Design review of a minibinder against a phage protein

The target is a phage protein, or possibly one domain of it, with this sequence: MADQKFIDIKVIQGGWNVDAGQQPEQASDLYSIAQDVKHRIMESGLARRLLAERNPTLRADVLVQIEQAAEQDERIIPGSVYANETKIGTVELTAKAFDFSDSIDIEVNQ

The starting design is a helical minibinder of 89 residues: NKKLEKLKDMIIETMNEFKQRFDRRMEIFENLLEELQEEGDDDEGEEEIEYIRSIIERQQQRKIYITNFYTKAFDNIEQALEEIKKQQQ

A model of the two together, with the target as the first chain:
Amino acid sequence: MADQKFIDIKVIQGGWNVDAGQQPEQASDLYSIAQDVKHRIMESGLARRLLAERNPTLRADVLVQIEQAAEQDERIIPGSVYANETKIGTVELTAKAFDFSDSIDIEVNQ
Amino acid sequence: NKKLEKLKDMIIETMNEFKQRFDRRMEIFENLLEELQEEGDDDEGEEEIEYIRSIIERQQQRKIYITNFYTKAFDNIEQALEEIKKQQQ
Repeated sequence: MADQKFIDIKVIQGGWNVDAGQQPEQASDLYSIAQDVKHRIMESGLARRLLAERNPTLRADVLVQIEQAAEQDERIIPGSVYANETKIGTVELTAKAFDFSDSIDIEVNQ
Repeated sequence: NKKLEKLKDMIIETMNEFKQRFDRRMEIFENLLEELQEEGDDDEGEEEIEYIRSIIERQQQRKIYITNFYTKAFDNIEQALEEIKKQQQ
């Protein structure tokens, strides 16, 4: 009984930081997270697939795959990533880290 | 206590944003599926229809996963708040 409560609490604390005021490196952590996510998307080839895809539905699916690739980073809240193509060759992502209210903006260019 | 209430509010906000974005994306896929079904039934059309259906299925499964994640987190926080309330009367 106590073990199940501790496991559930650990998952929340690991995902949502209840002591965020004690993290003096928060700004550099968000920048590092953004750079790691950008690198993952660039290395995945999804940005190149988006540029090569002419079917509007397949382009939307590539954007969803970009969102899911970003969410592979365990510091990113699942379901918080939104990828939007703002112009040809430019994808802007918004995401939230588990360190609660701070949003991350990521730009991927070719 | 105050941190837990704030975290609960953040979970609700994030879940609502997710649902809004999900519905908008799903509408795109469902509209294209409907257009393809109206255009014809040749082999190329059927293959594209099945591909769009697979996208929709993957999105539905993702919605289930994400919704369960948020619901569990919310319930755990409410349970913790209730225990704190019992200690304070």

The site on the target includes a helical face running from T57 to E71, the neighboring stretch from I77 to A83, and loop residues W16, V18, K96 and F98. The binder meets it with its first and second helices. All structures and binding effects here are computed estimates, and none has been tested by experiment. Each mutant carries one or more swaps in the binder and is compared with the template, the best design up to that point.

The likely effect of I11K/I66F/E83D is that binding gets much weaker. In the template, binder I11 rests against target W16, binder I66 covers target P78 and G79, and binder E83 has no lasting contact. The mutant has no reliable bound arrangement to inspect. A charge beside the tryptophan or a bulky ring against the proline-glycine loop could each be disruptive, but the swaps cannot be judged separately.

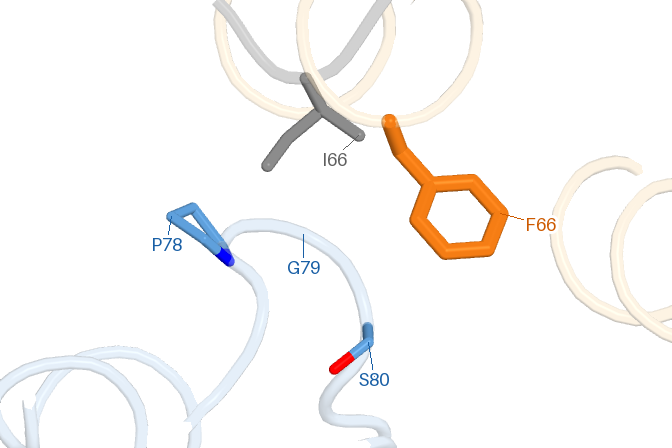
Binder swap I66F near target P78, G79 and S80, with the old side chain gray, the new one orange and target residues blue. Here and below, any dashes link polar atoms that lie close in one sampled model; some don't hold up in repeat predictions, and the text doesn't count them.

After F69M, the binder is predicted to bind more loosely. The phenylalanine reaches target W16, P78 and F98, whereas methionine keeps only P78. The binder also shifts, and its Y70 loses target I77. A broad ring probably bridges these nonpolar residues better than a narrow, flexible chain can.

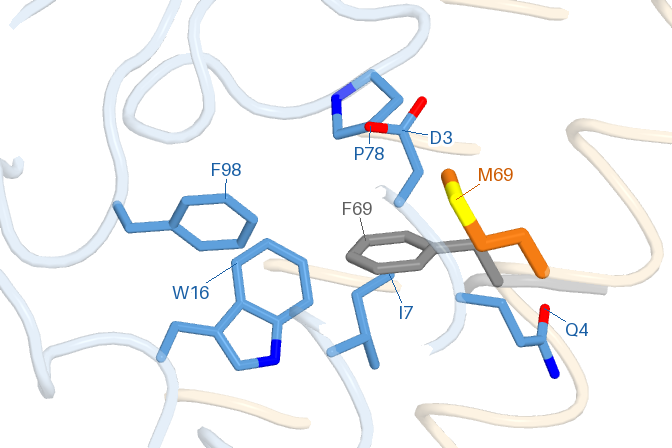
Binder swap F69M with target W16, P78 and F98.

Per the model, E48D moves binding neither up nor down. Binder E48 only grazes target N55, and the shorter aspartate has no steady partner. There seems to be little to lose here.

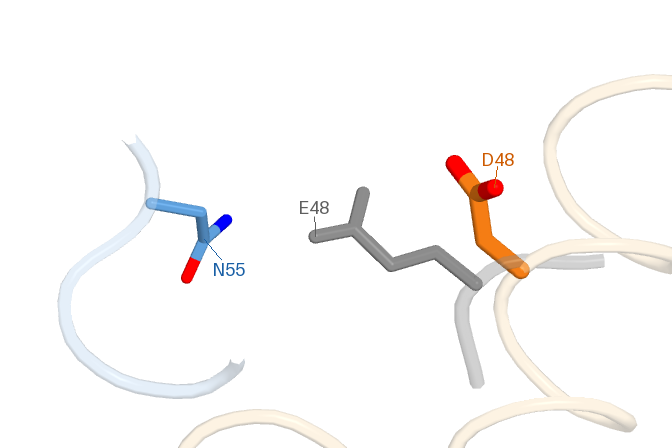
Binder swap E48D beside target N55.

Carrying K3R/F18Y/Y70E, the modeled complex appears about as stable as the template. Binder K3 only brushes target V18 and D19, while arginine lies against target I7 and forms salt bridges with D8 and D99. Binder Y18 stays on target G79. Binder E70 gives up the tyrosine's packing on target W16 and I77 and its hydrogen bond to the P78 backbone.

The binder shifts as well: its I11 and F69 leave target W16 and its T14 loses a hydrogen bond to target K96, while its R21 and R62 gain polar contacts with target V81 and E67. Gains may be offsetting losses, so this does not show that Y70 is dispensable.

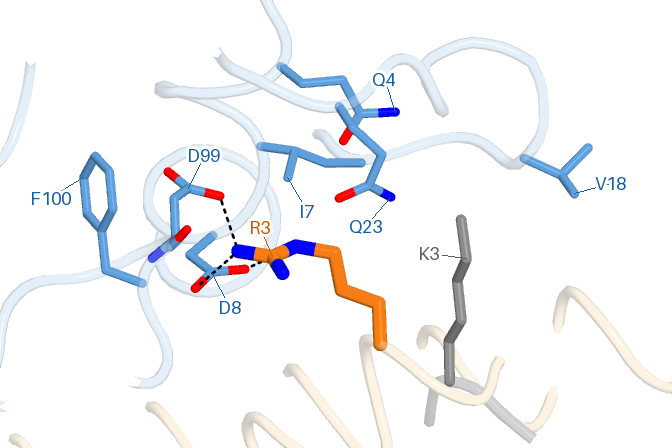
Binder swap K3R with target I7, D8, V18 and D99.

For L32H, the predicted verdict is a large gain. Leucine and histidine both pack on target T57, and binder I28 gains a contact with target A60. A partly polar ring may suit the threonine, which has both a methyl and a hydroxyl group, but the contacts alone do not explain so large an effect. This mutant becomes the template.

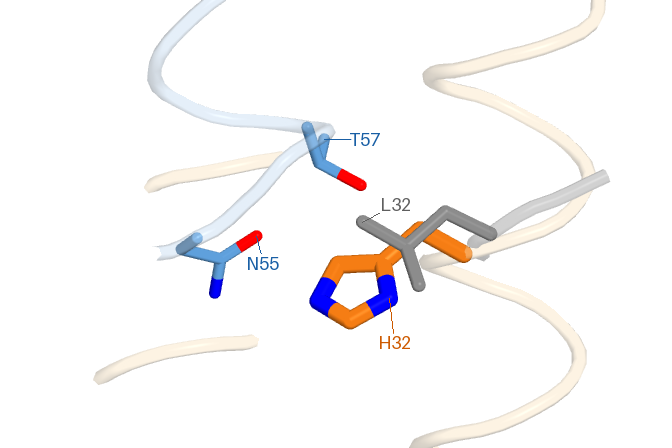
Binder swap L32H with target N55 and T57.

The likely effect of N76Q is that binding gets neither stronger nor weaker. Binder N76 skims target G14, while the longer glutamine lies against target I12 and Q13 and hydrogen-bonds to the Q13 backbone. Binder R21 also gains a bond to the target G79 backbone, and binder E83 meets target K5. The cost of fixing flexible polar groups in place may cancel what these contacts offer.

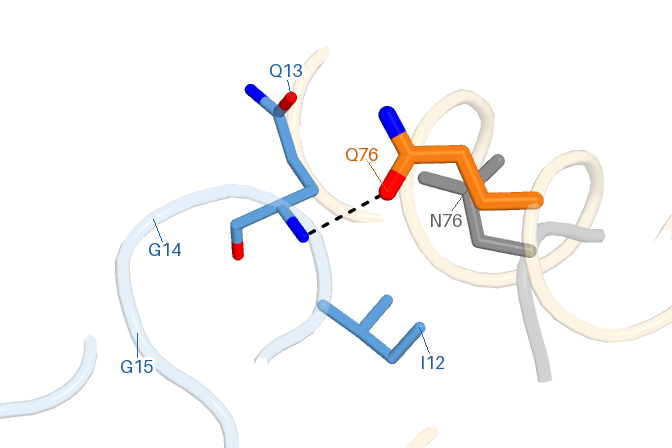
Binder swap N76Q with target I12, Q13 and G14.

After R58N, the binder likely binds as before. The arginine forms a salt bridge with target D61, which the short, neutral asparagine does not replace, and binder L4 loses target V18. The bridge apparently contributes little, as is common when water competes for both charges.

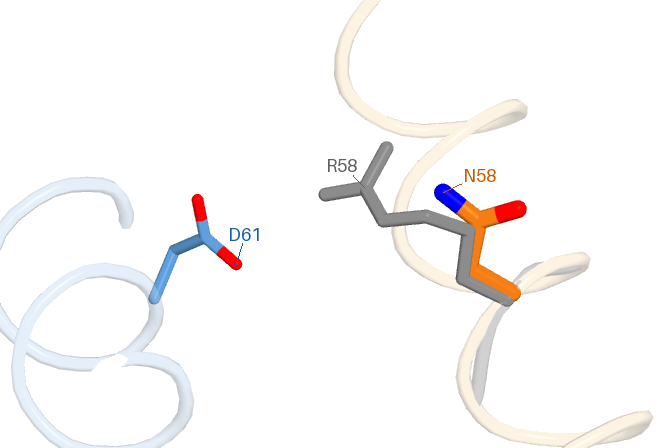
Binder swap R58N opposite target D61.

Per the model, I52F moves binding downward. Binder I52 lies just at the edge of target T57 and L58, and phenylalanine packs on both. Elsewhere, binder R21 gains the bond to target G79, and binder E48 loses a hydrogen bond to target N55 that is present in this template. The ring may crowd this end of the interface despite adding contact.

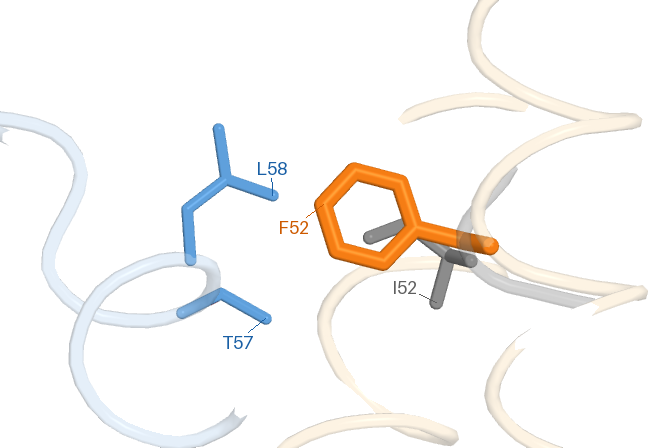
Binder swap I52F with target T57 and L58.

Carrying K3R alone, the complex is predicted to be as stable as the template. The lysine has glancing contacts with target V18, D19 and Q22, and arginine hydrogen-bonds to the V18 backbone. The salt bridges of the earlier triple mutant do not recur, which suggests that this side chain has no fixed partner.

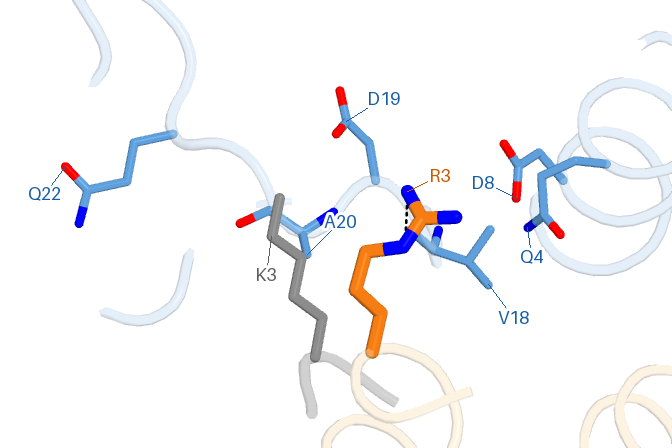
Binder swap K3R with target V18, D19 and Q22.

For N1S, the computed verdict is neutral. Binder N1 has no steady contact, and serine only brushes target F6, as might be expected at a mobile chain end. The bond from binder R21 to target G79 appears again, but it accompanies both neutral and weaker mutants and is a poor guide to the outcome.

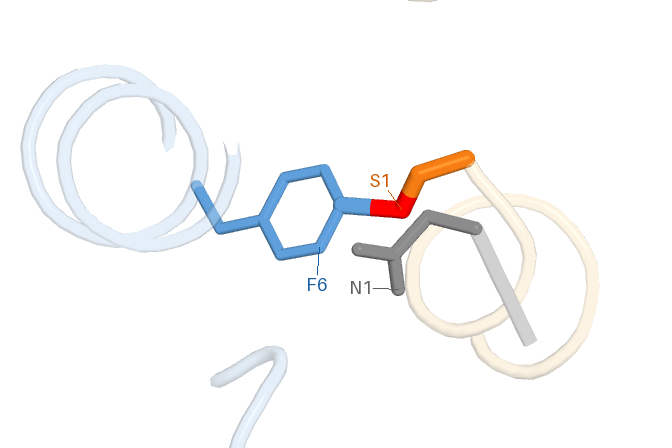
Binder swap N1S near target F6.

The likely effect of K3T/F29M/K72L is that binding gets weaker. Binder T3 loses the lysine's light contacts, and binder L72 just reaches target D8, where lysine had no partner. Binder M29 keeps all of the phenylalanine's neighbors, target T57, A60 and D61. Nearby, binder I28 moves from target A60 to P56, which binder H32 also touches, and farther off binder L4 loses target V18. Methionine may support this region less well than a rigid ring, though the other swaps could share the blame.

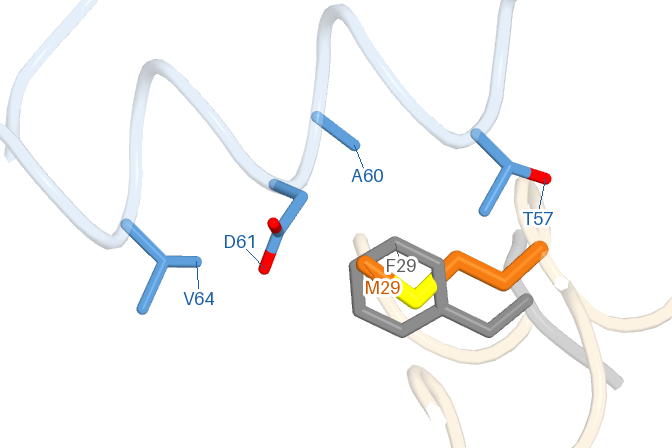
Binder swap F29M with target T57, A60, D61 and V64.

After F29H, the binder is expected to bind much more loosely. Histidine still touches target T57 and D61 but loses A60. Binder L4 and E48 also lose their contacts with target V18 and N55, and new ones from binder R21 and N76 to target G79 and I12 do not compensate. The small alanine side chain probably leaves room for a large hydrophobic group, a role that the smaller, more polar histidine fills poorly.

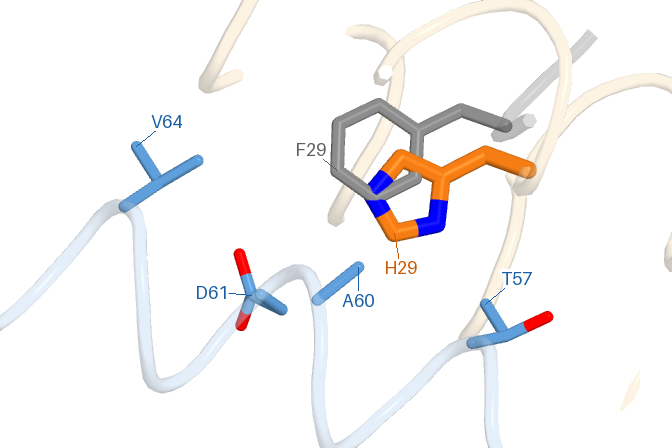
Binder swap F29H with target T57, A60, D61 and V64.

Per the model, F18Q moves binding downward. Both side chains pack on target G79, so a change of partner is not the explanation. Glycine leaves its backbone exposed, and a flat ring may cover it better than a flexible amide. That would fit the tolerance of tyrosine here, although tyrosine was seen only with other swaps.

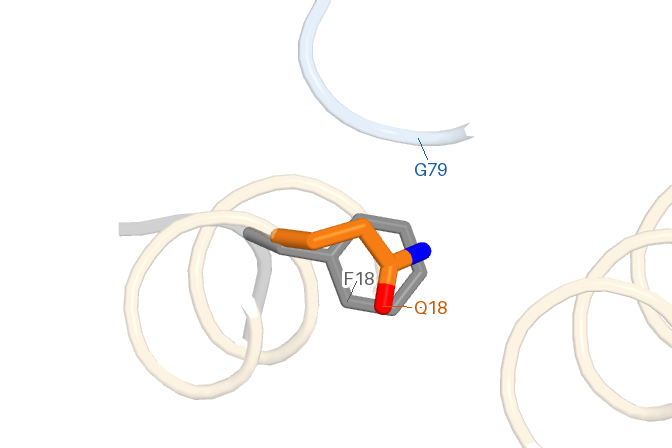
Binder swap F18Q over target G79.

Carrying M15F/Y51R/F74L, the modeled complex appears more stable than the template. Binder positions 15 and 74 have no steady target contact before or after. Binder R51 packs on target L58 as the tyrosine did, and binder Y70 loses target I77. Arginine may suit the acidic surface around target D61, though it forms no salt bridge, and the other swaps may adjust the binder's own packing. The contacts do not settle which matters. All three swaps join L32H in the template.

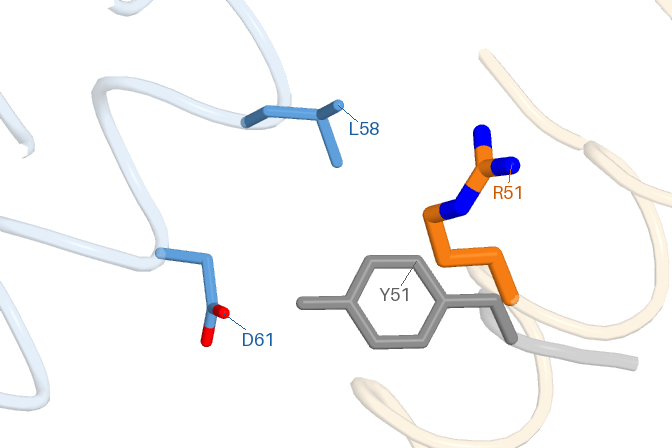
Binder swap Y51R with target L58 and D61.

For K3R/R62Y/A73Y, the predicted verdict is neutral. In this template, binder K3 packs on target V18 and pairs with D19, while arginine lies on target W16 instead. Binder Y62 keeps the contact with target Q68 and replaces the salt bridge to E71 with a hydrogen bond. Binder A73 has no steady contact, but tyrosine reaches target I7, I12 and F98. There is evidently room for this ring, with no net benefit in this combination.

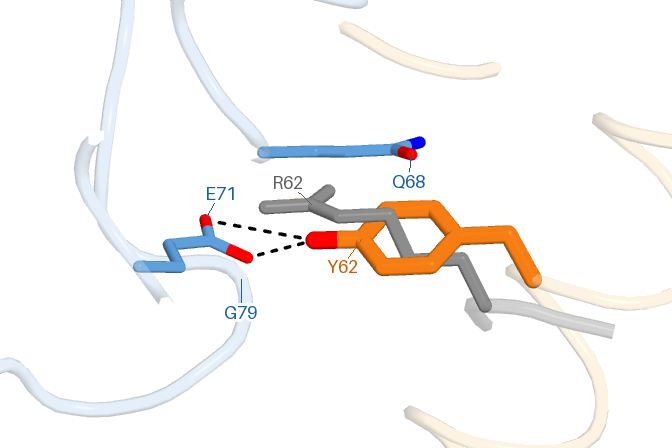
Binder swap R62Y with target Q68, E71 and G79.

The likely effect of E48M/R62Y/N76Q is that binding stays about the same. Binder M48 trades a hydrogen bond to target N55 for packing on L58. Binder Y62 again packs on target Q68 and bonds to E71, and binder Q76 again reaches target I12 and Q13. Around target T57, binder H32 gains a hydrogen bond and binder I52 gains packing, while binder I28 loses contact. Two neutral mutants with tyrosine suggest that position 62 does not need a charge.

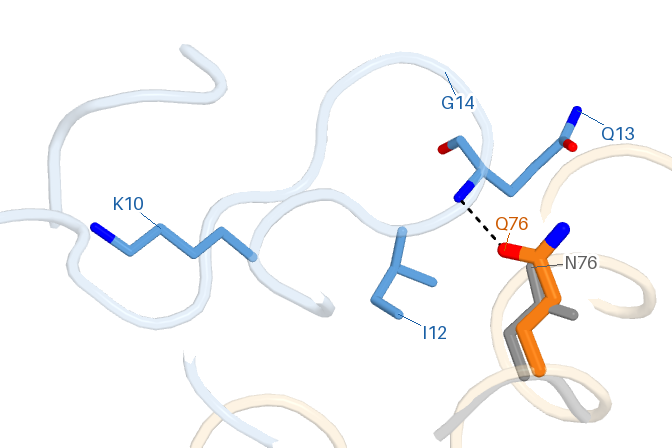
Binder swap N76Q with target K10, I12, Q13 and G14.

After L7M/E17A/I66V, the binder likely binds as before. Binder M7 keeps the leucine's packing on target W16 and V18. Binder A17 loses the salt bridge to target K96, and the smaller binder V66 keeps target G79 but loses P78. Binder R62 gains a salt bridge to target E67. Modest hydrophobic changes and the loss of this K96 pairing seem tolerable, though the new bridge could mask a cost.

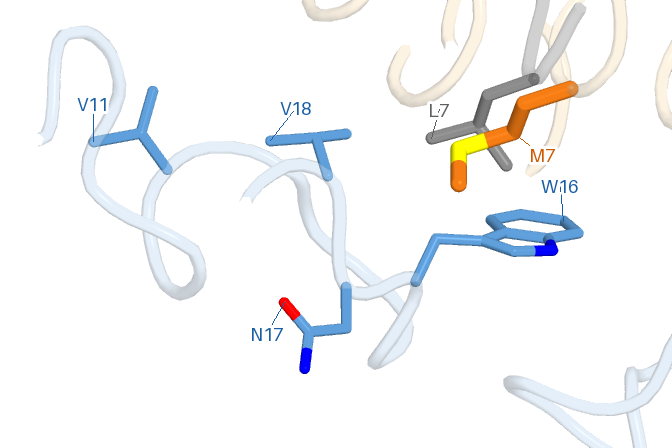
Binder swap L7M with target V11, W16, N17 and V18.

The best design overall is M15F/L32H/Y51R/F74L, which is predicted to bind far better than the start and has a confidently modeled interface. Its sequence is: NKKLEKLKDMIIETFNEFKQRFDRRMEIFENHLEELQEEGDDDEGEEEIERIRSIIERQQQRKIYITNFYTKALDNIEQALEEIKKQQQ

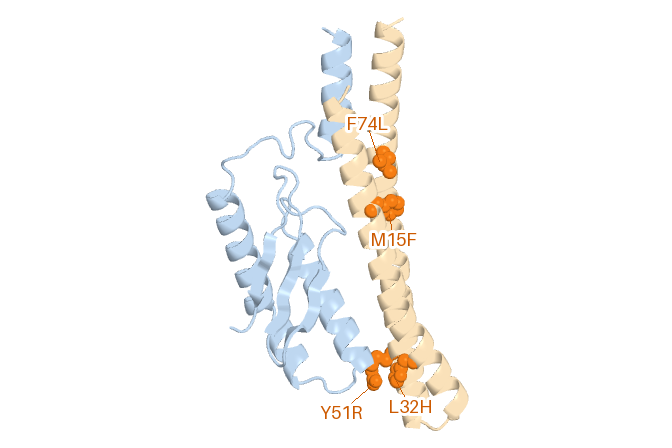
The final complex, with the target pale blue, the binder pale orange and side chains that differ from the start as orange spheres.

On the target's helical face, the predictions favor a large hydrophobic ring at binder position 29, over target T57, A60 and D61, and histidine rather than leucine at 32, beside target T57. Along the target's loops, they favor an aromatic residue at binder position 18 over G79 and phenylalanine at 69 against P78 and F98. M15F/Y51R/F74L is supported only as a set.

The final model also has binder L7, I11 and Y70 covering target W16, and binder R25 packing on target V64 and Y82 while bonding to E67 and the A83 backbone. These are reasonable to keep, though none was tested alone. The salt bridges from binder positions 17, 58 and 62 look replaceable, and extra contacts from 3, 73 and 76 bring no predicted gain. The swaps to avoid, according to the predictions, are F29H above all, then F18Q, F69M and I52F, along with the combinations I11K/I66F/E83D and K3T/F29M/K72L.